# Designing a minibinder for a GNAT family acetyltransferase

Our target is a GNAT family N-acetyltransferase from Mammaliicoccus. The site we are looking at is built mostly from helices and loops, and it mixes aromatic, aliphatic and polar side chains.

Here is the target sequence: MEFRELDKDIESLFTEYINEWYENEEPVVPWATDVRQHGGFDKMLIMLEEAKDPVDANFVKAKTYVLIDDDKIVGAVNIRYALNDYLNKKGGHVGYGVRKSERGKGYATKLLNYAVKNLNNEGVNSVLVTCDESNDASAKVIINNNGVEDEPYKSDEQENTRRFWINHL

And here is our starting minibinder, 85 residues long: SIIKLYLKLKKKIPTFEANEIVVKILLEKGKSEDEAAQKIFDFIEGIKAEGDDGNASDALIQALKILKELNPEVYKKAVEKIKAS

Here is the predicted structure of the unmutated complex.
Amino acid sequence: MEFRELDKDIESLFTEYINEWYENEEPVVPWATDVRQHGGFDKMLIMLEEAKDPVDANFVKAKTYVLIDDDKIVGAVNIRYALNDYLNKKGGHVGYGVRKSERGKGYATKLLNYAVKNLNNEGVNSVLVTCDESNDASAKVIINNNGVEDEPYKSDEQENTRRFWINHL
Amino acid sequence: SIIKLYLKLKKKIPTFEANEIVVKILLEKGKSEDEAAQKIFDFIEGIKAEGDDGNASDALIQALKILKELNPEVYKKAVEKIKAS
Repeated sequence: MEFRELDKDIESLFTEYINEWYENEEPVVPWATDVRQHGGFDKMLIMLEEAKDPVDANFVKAKTYVLIDDDKIVGAVNIRYALNDYLNKKGGHVGYGVRKSERGKGYATKLLNYAVKNLNNEGVNSVLVTCDESNDASAKVIINNNGVEDEPYKSDEQENTRRFWINHL
Repeated sequence: SIIKLYLKLKKKIPTFEANEIVVKILLEKGKSEDEAAQKIFDFIEGIKAEGDDGNASDALIQALKILKELNPEVYKKAVEKIKAS
């Protein structure tokens, strides 16, 4: 099992992975891996590299990783190393997703665990992770990673967001 | 406004296409490189003021990359304004 950044060497693995999201007509999570939004794989890689050291100091530094098991990308995570107003309310430090065919196998729990360790190594010791109020599967993943629930973000026009803190001991 | 157009486009087309359309409009409306750079800067600040919808920082980084490809001189001037702000 490998947790790594994307590069050109795994383009065909990524193509097979991302096409499953599109064929199932699912919104891609995390957005950073939605290759259509970037205009292609090479442009996505350039954007992901720029996100690590953004030209505007007010943009949030981010890194994007995939989880590979049995020569297959099973899921991805976008890690944000600071919280702006939106991220503190709804987005959190981590946006992650698992391809449909690999759900229910514990990969989301492993992805989140890798992301939390990455954040802790960068000095982020209190990690905010969120999910839609109706998303019981995501809430279980967060609790399995020792998430402690905080006040939700309430919206009059959208579903409420559950917010959890994973604290480094 | 250009901000309303951008937000509407993002709901209907891929983000890179929305960025290409808006960046090209702002480059055409600028009568000089300085004016075009100011319009790009104002657009970026306006999108930041609308709030981050979870991908606004990444989308704006992408817009700057598109600007760099289309007009490097306007890009340099816009980045100078961003760093000074």

Every structure and binding effect here is computed, and none is measured.

In the starting model, the binder's second helix meets target W31 and the stretch from Q37 to G39. Its fourth helix runs past target W31, H38, I46, M47, E50 and F59, while its third and fifth helices approach the target loop around D56. In each round we compare a variant with the baseline, meaning the best design so far.

## Round 1: N55H/A59I

We begin with N55H/A59I, which is predicted to be tolerated. In a binder loop, histidine 55 rests against target W31, as the asparagine does. On helix 4, isoleucine 59 reaches that same ring, which alanine only grazes. The added contact brings the pair no net benefit, so we keep the starting design.

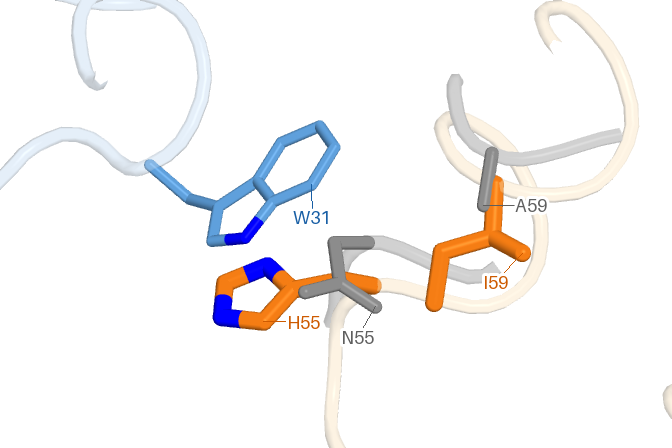
N55H/A59I beside target W31, with old side chains in gray, new ones in orange and the target's residues in blue. Only one of the repeated predictions is pictured each time, with dashes for its possible hydrogen bonds; the description keeps to bonds found in a majority of the models.

## Round 2: F16P

With F16P, predicted affinity falls sharply. Binder F16, on helix 2, lies along target Q37, H38 and G39, and its backbone hydrogen-bonds to the backbone of Q37. The variant cannot be placed reliably. Proline has no amide hydrogen and constrains the chain, so it plausibly disrupts that backbone pairing.

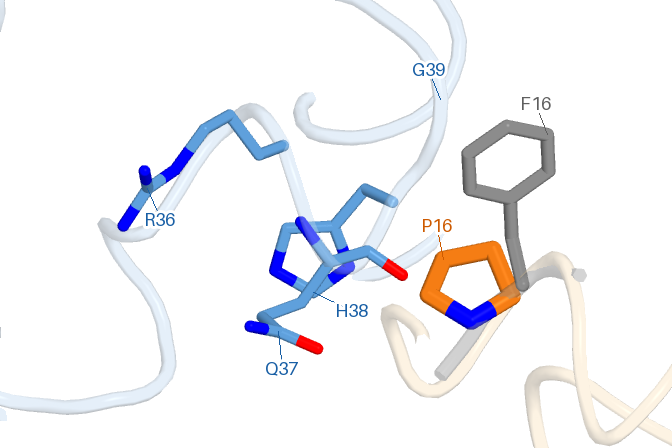
F16P laid onto the baseline's pose, with target R36, Q37, H38 and G39.

## Round 3: P14I

The swap P14I underperforms badly in silico. This loop proline only brushes target R36 and Q37, and the variant's position is uncertain, so contacts explain little. Perhaps proline's rigidity shapes the entry into helix 2, positioning binder T15 and F16.

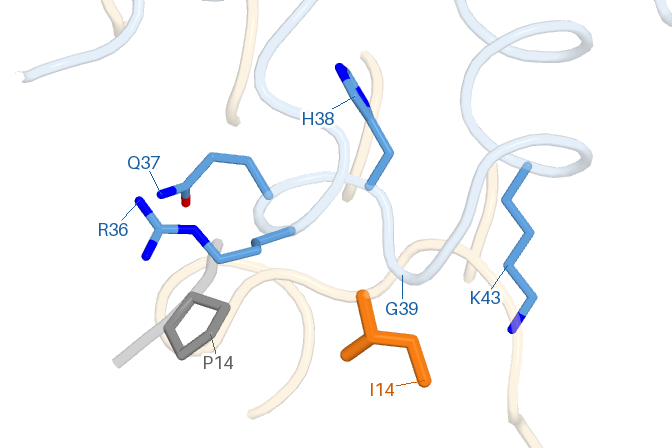
P14I laid onto the baseline's pose, near target R36 to G39 and K43.

## Round 4: D52K

Reversing a charge with D52K leaves predicted affinity about level. The loop aspartate skims target Y86, and the lysine skims target E157 instead. Neither seems engaged enough to matter, and the baseline stands.

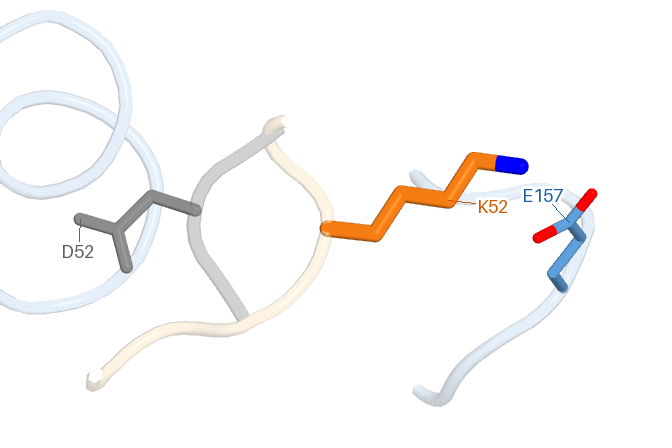
D52K near target E157, with the old binder laid onto the new pose.

## Round 5: T15A

Next is T15A, which is predicted to bind more weakly. On helix 2, the threonine touches target W31 and Q37, and hydrogen-bonds to Q37 through both backbone and side chain. We have no trustworthy pose for the variant, but losing threonine's hydroxyl and branched shape is a likely cost.

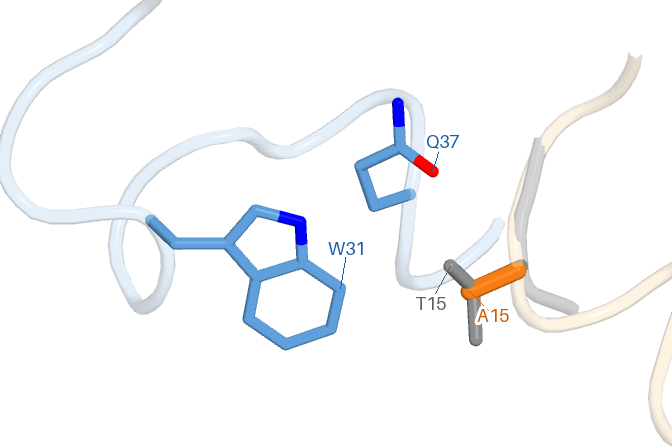
T15A with target W31 and Q37.

## Round 6: S57M/Q62S

The pair S57M/Q62S is far inferior by the score. Both positions are on helix 4, where S57 sits against target F59, and Q62 hydrogen-bonds to target H38 and the backbone of Q37. Methionine may crowd the first spot, and serine may be too short for the second. With two swaps and no dependable pose, we cannot divide the blame.

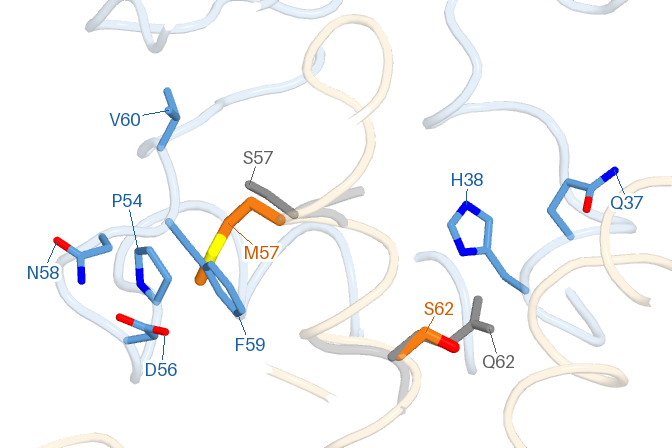
S57M/Q62S laid onto the baseline's pose, with target residues including Q37, H38 and F59.

## Round 7: N55L

N55L is predicted to be severely damaging. The loop asparagine leans on target W31, and the leucine variant finds no convincing placement. Since histidine is tolerated here alongside A59I, this loop may prefer a polar residue, even next to an aromatic ring.

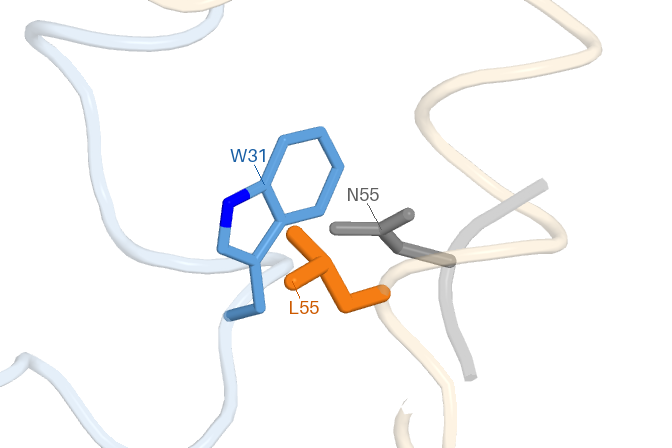
N55L next to target W31.

## Round 8: S57V

Predicted affinity falls with S57V. The serine on helix 4 lies against target F59, while the valine variant's contacts are uncertain. A branched side chain may fit this spot poorly, which would agree with the suspected crowding by methionine.

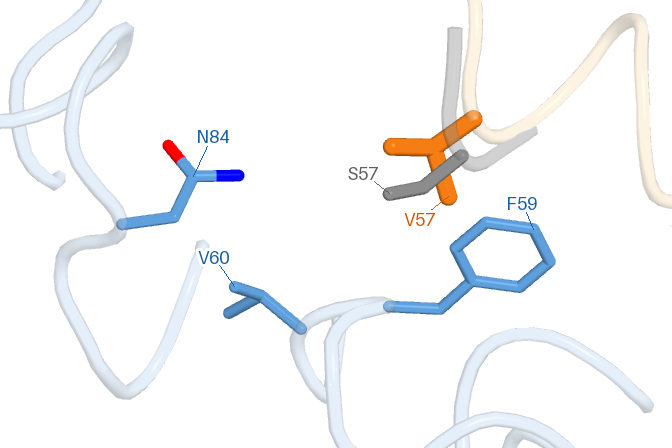
S57V with target F59, V60 and N84.

## Round 9: T15L/K48W

Now take T15L/K48W, which underperforms in silico by a wide margin. Leucine cannot reproduce threonine's side-chain hydrogen bond to target Q37. On helix 3, K48 touches target F59 and forms a salt bridge with target D56, which neutral tryptophan cannot make. Either loss could matter, and the modelled complex is too uncertain to tell us more.

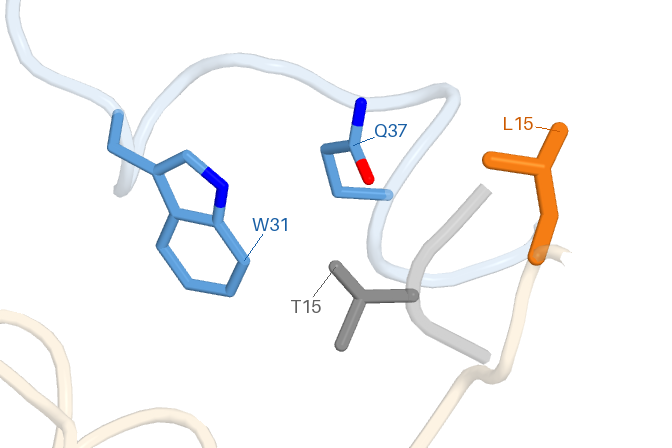
The T15L swap laid onto the baseline's pose, with target W31 and Q37.

## Round 10: K65W

K65W is predicted to bind far more tightly. The lysine on helix 4 touches target I46 and forms a salt bridge with target E50. Tryptophan gives up that charge pair and spreads across I46, M47 and E50. Covering this helical surface with a broad ring is probably worth more than the salt bridge.

The neighbors adjust too. Binder F16 trades packing against target Q37 for K43, and binder I61 shifts from target M47 to E50 and A51. We carry K65W forward in the new baseline.

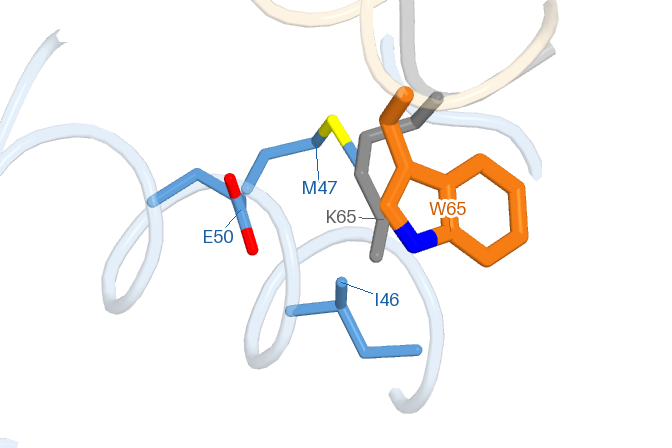
K65W with target I46, M47 and E50.

## Round 11: D52L

D52L comes out about even by the score. Where aspartate skims target Y86, leucine makes glancing contact with target N58, N84 and Y86. The backbone of binder G54 gains a hydrogen bond to Y86, while binder K48 loses touch with target F59. Position 52 again looks permissive, and we keep the aspartate.

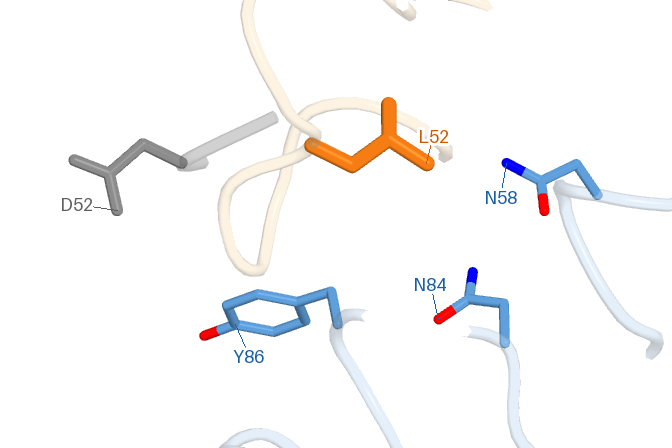
D52L near target N58, N84 and Y86, with the old binder laid onto the new pose.

## Round 12: F16L

With F16L, the design is predicted to bind much more weakly. Leucine keeps the backbone hydrogen bond to target Q37 and the contact with H38, but misses G39 and K43. That lost packing may contribute, or leucine's forked shape may sit poorly here. The contacts alone do not settle it.

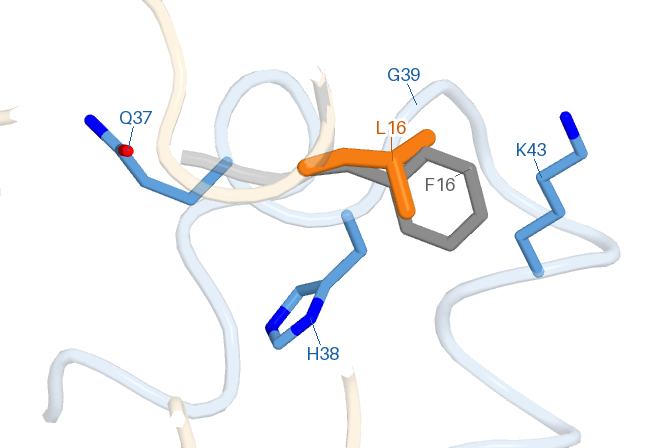
F16L with target Q37, H38, G39 and K43.

## Round 13: N55A/L60F

N55A/L60F is inferior by the score. Alanine 55 still touches target W31. On helix 4, phenylalanine 60 keeps leucine's contact with target F59 and adds D56. Meanwhile binder L64 gains target V55, and binder I61 loses F59. These contacts give no clear explanation, and either the loss of a polar loop residue or the added bulk could be responsible.

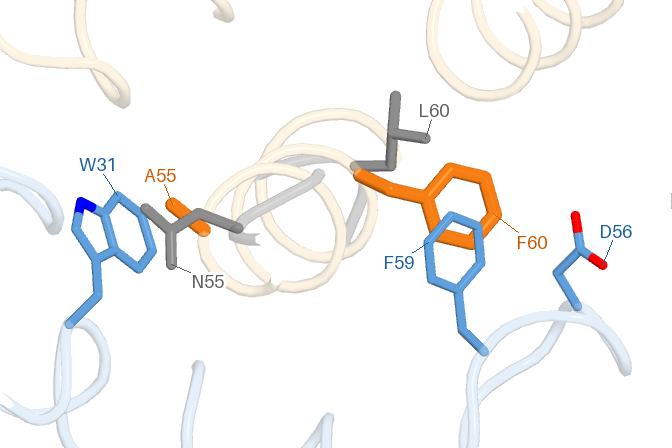
N55A/L60F with target W31, D56 and F59.

## Round 14: D58F/L60V

The combination D58F/L60V outperforms the baseline in silico. On helix 4, aspartate 58 touches only target W31, whereas phenylalanine nestles among target W31, A32, H38, M47, L48 and A51. Valine 60 keeps the contact with target F59.

Around them, binder A56, I61 and L64 pick up target F59, M47 and V55, respectively. Binder I61 leaves F59, and target E50 loses both its contact with binder W65 and a salt bridge to binder K68. Filling a largely nonpolar pocket with a ring is an appealing explanation, although neither swap is tested alone. Both join the baseline.

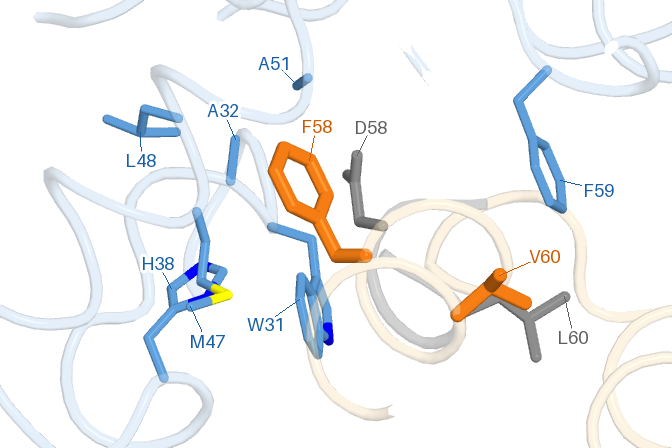
D58F/L60V with target W31, A32, H38, M47, L48, A51 and F59.

## Round 15: F58V/V79W

Predicted affinity falls steeply with F58V/V79W. Valine 58 retains only target W31 from the pocket. On helix 5, tryptophan 79 touches target V55 as valine does, while binder I82 loses that contact. The emptied pocket is a likely cause, but the bulky tryptophan may share responsibility.

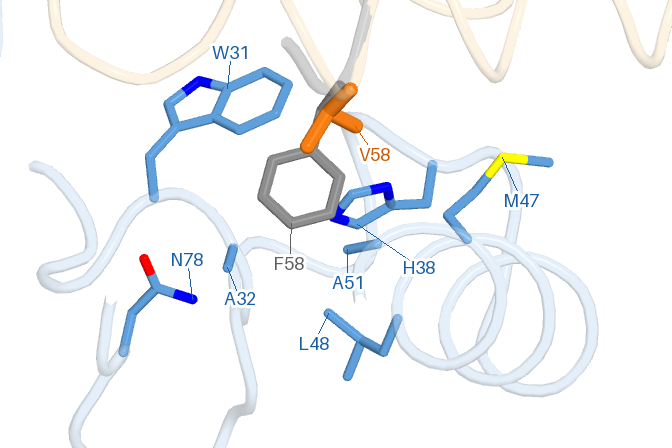
The F58V swap with target W31, A32, H38, M47, L48, A51 and N78.

## Round 16: F16S/D53Q

F16S/D53Q is predicted to be tolerated, leaving the baseline unchanged. Serine 16 keeps the backbone bond to target Q37 and the contact with H38, but loses G39 and K43. Loop residue 53 touches target Y86 before and after, and binder W65 trades target K43 for E50.

Notice that serine loses the same contacts as leucine, so those losses cannot by themselves explain leucine's penalty. Side-chain shape, the accompanying D53Q or the different baseline could account for the contrast.

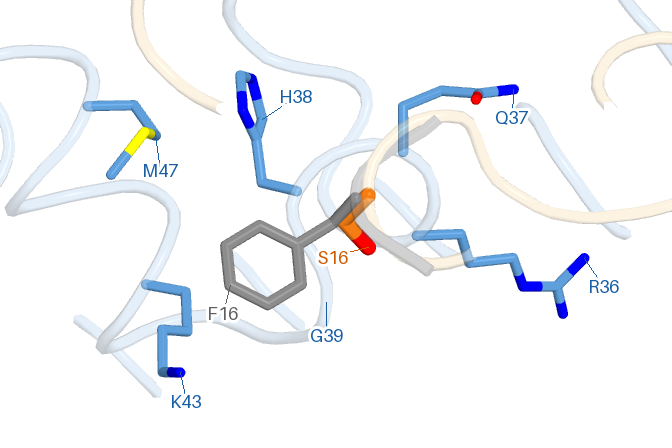
The F16S swap with target R36 to G39, K43 and M47.

## The resulting design: D58F/L60V/K65W

The best design in this series carries D58F/L60V/K65W. It is predicted to bind far more tightly than the start, and its interface is modelled with confidence.

Here is its sequence: SIIKLYLKLKKKIPTFEANEIVVKILLEKGKSEDEAAQKIFDFIEGIKAEGDDGNASFAVIQALWILKELNPEVYKKAVEKIKAS

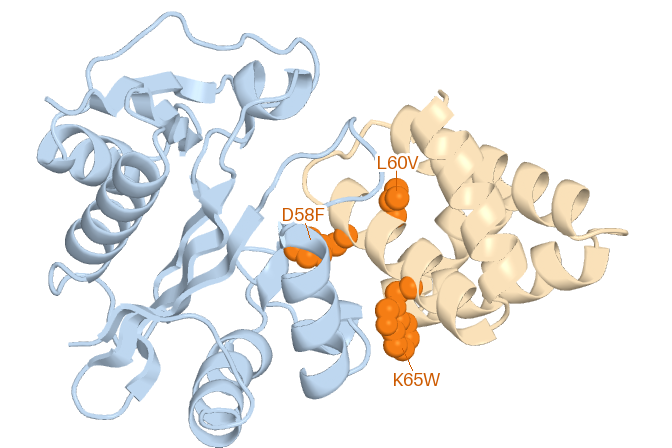
The whole complex, with the target in pale blue, the binder in pale orange and the side chains of D58F/L60V/K65W as orange spheres.

## What this target wants from a binder

The predictions favor a binder whose fourth helix presents large aromatic side chains to the target's helical surface. The clearest case is tryptophan at 65, over target K43, I46 and M47. Phenylalanine at 58, in the pocket lined by target W31, H38, M47 and L48, is favored together with valine at 60. Binder I61 and L64 extend that nonpolar face.

Around it, the predictions favor keeping the polar contacts: threonine at 15 for target Q37, glutamine at 62 for target Q37 and H38, and lysine at 48 for target D56. The evidence for those last two comes only from paired swaps. Binder position 16 appears to need a backbone that can pair with Q37, with phenylalanine the best-supported choice and serine tolerated in one combination.

The computed results argue against proline or leucine at binder position 16, against replacing proline at 14, against nonpolar residues at 55 and against extra bulk at 57. Position 52 has room to vary. Overall, added hydrophobic bulk is predicted to help where the target offers a matching surface, as long as the binder's loop shapes and hydrogen bonds are preserved.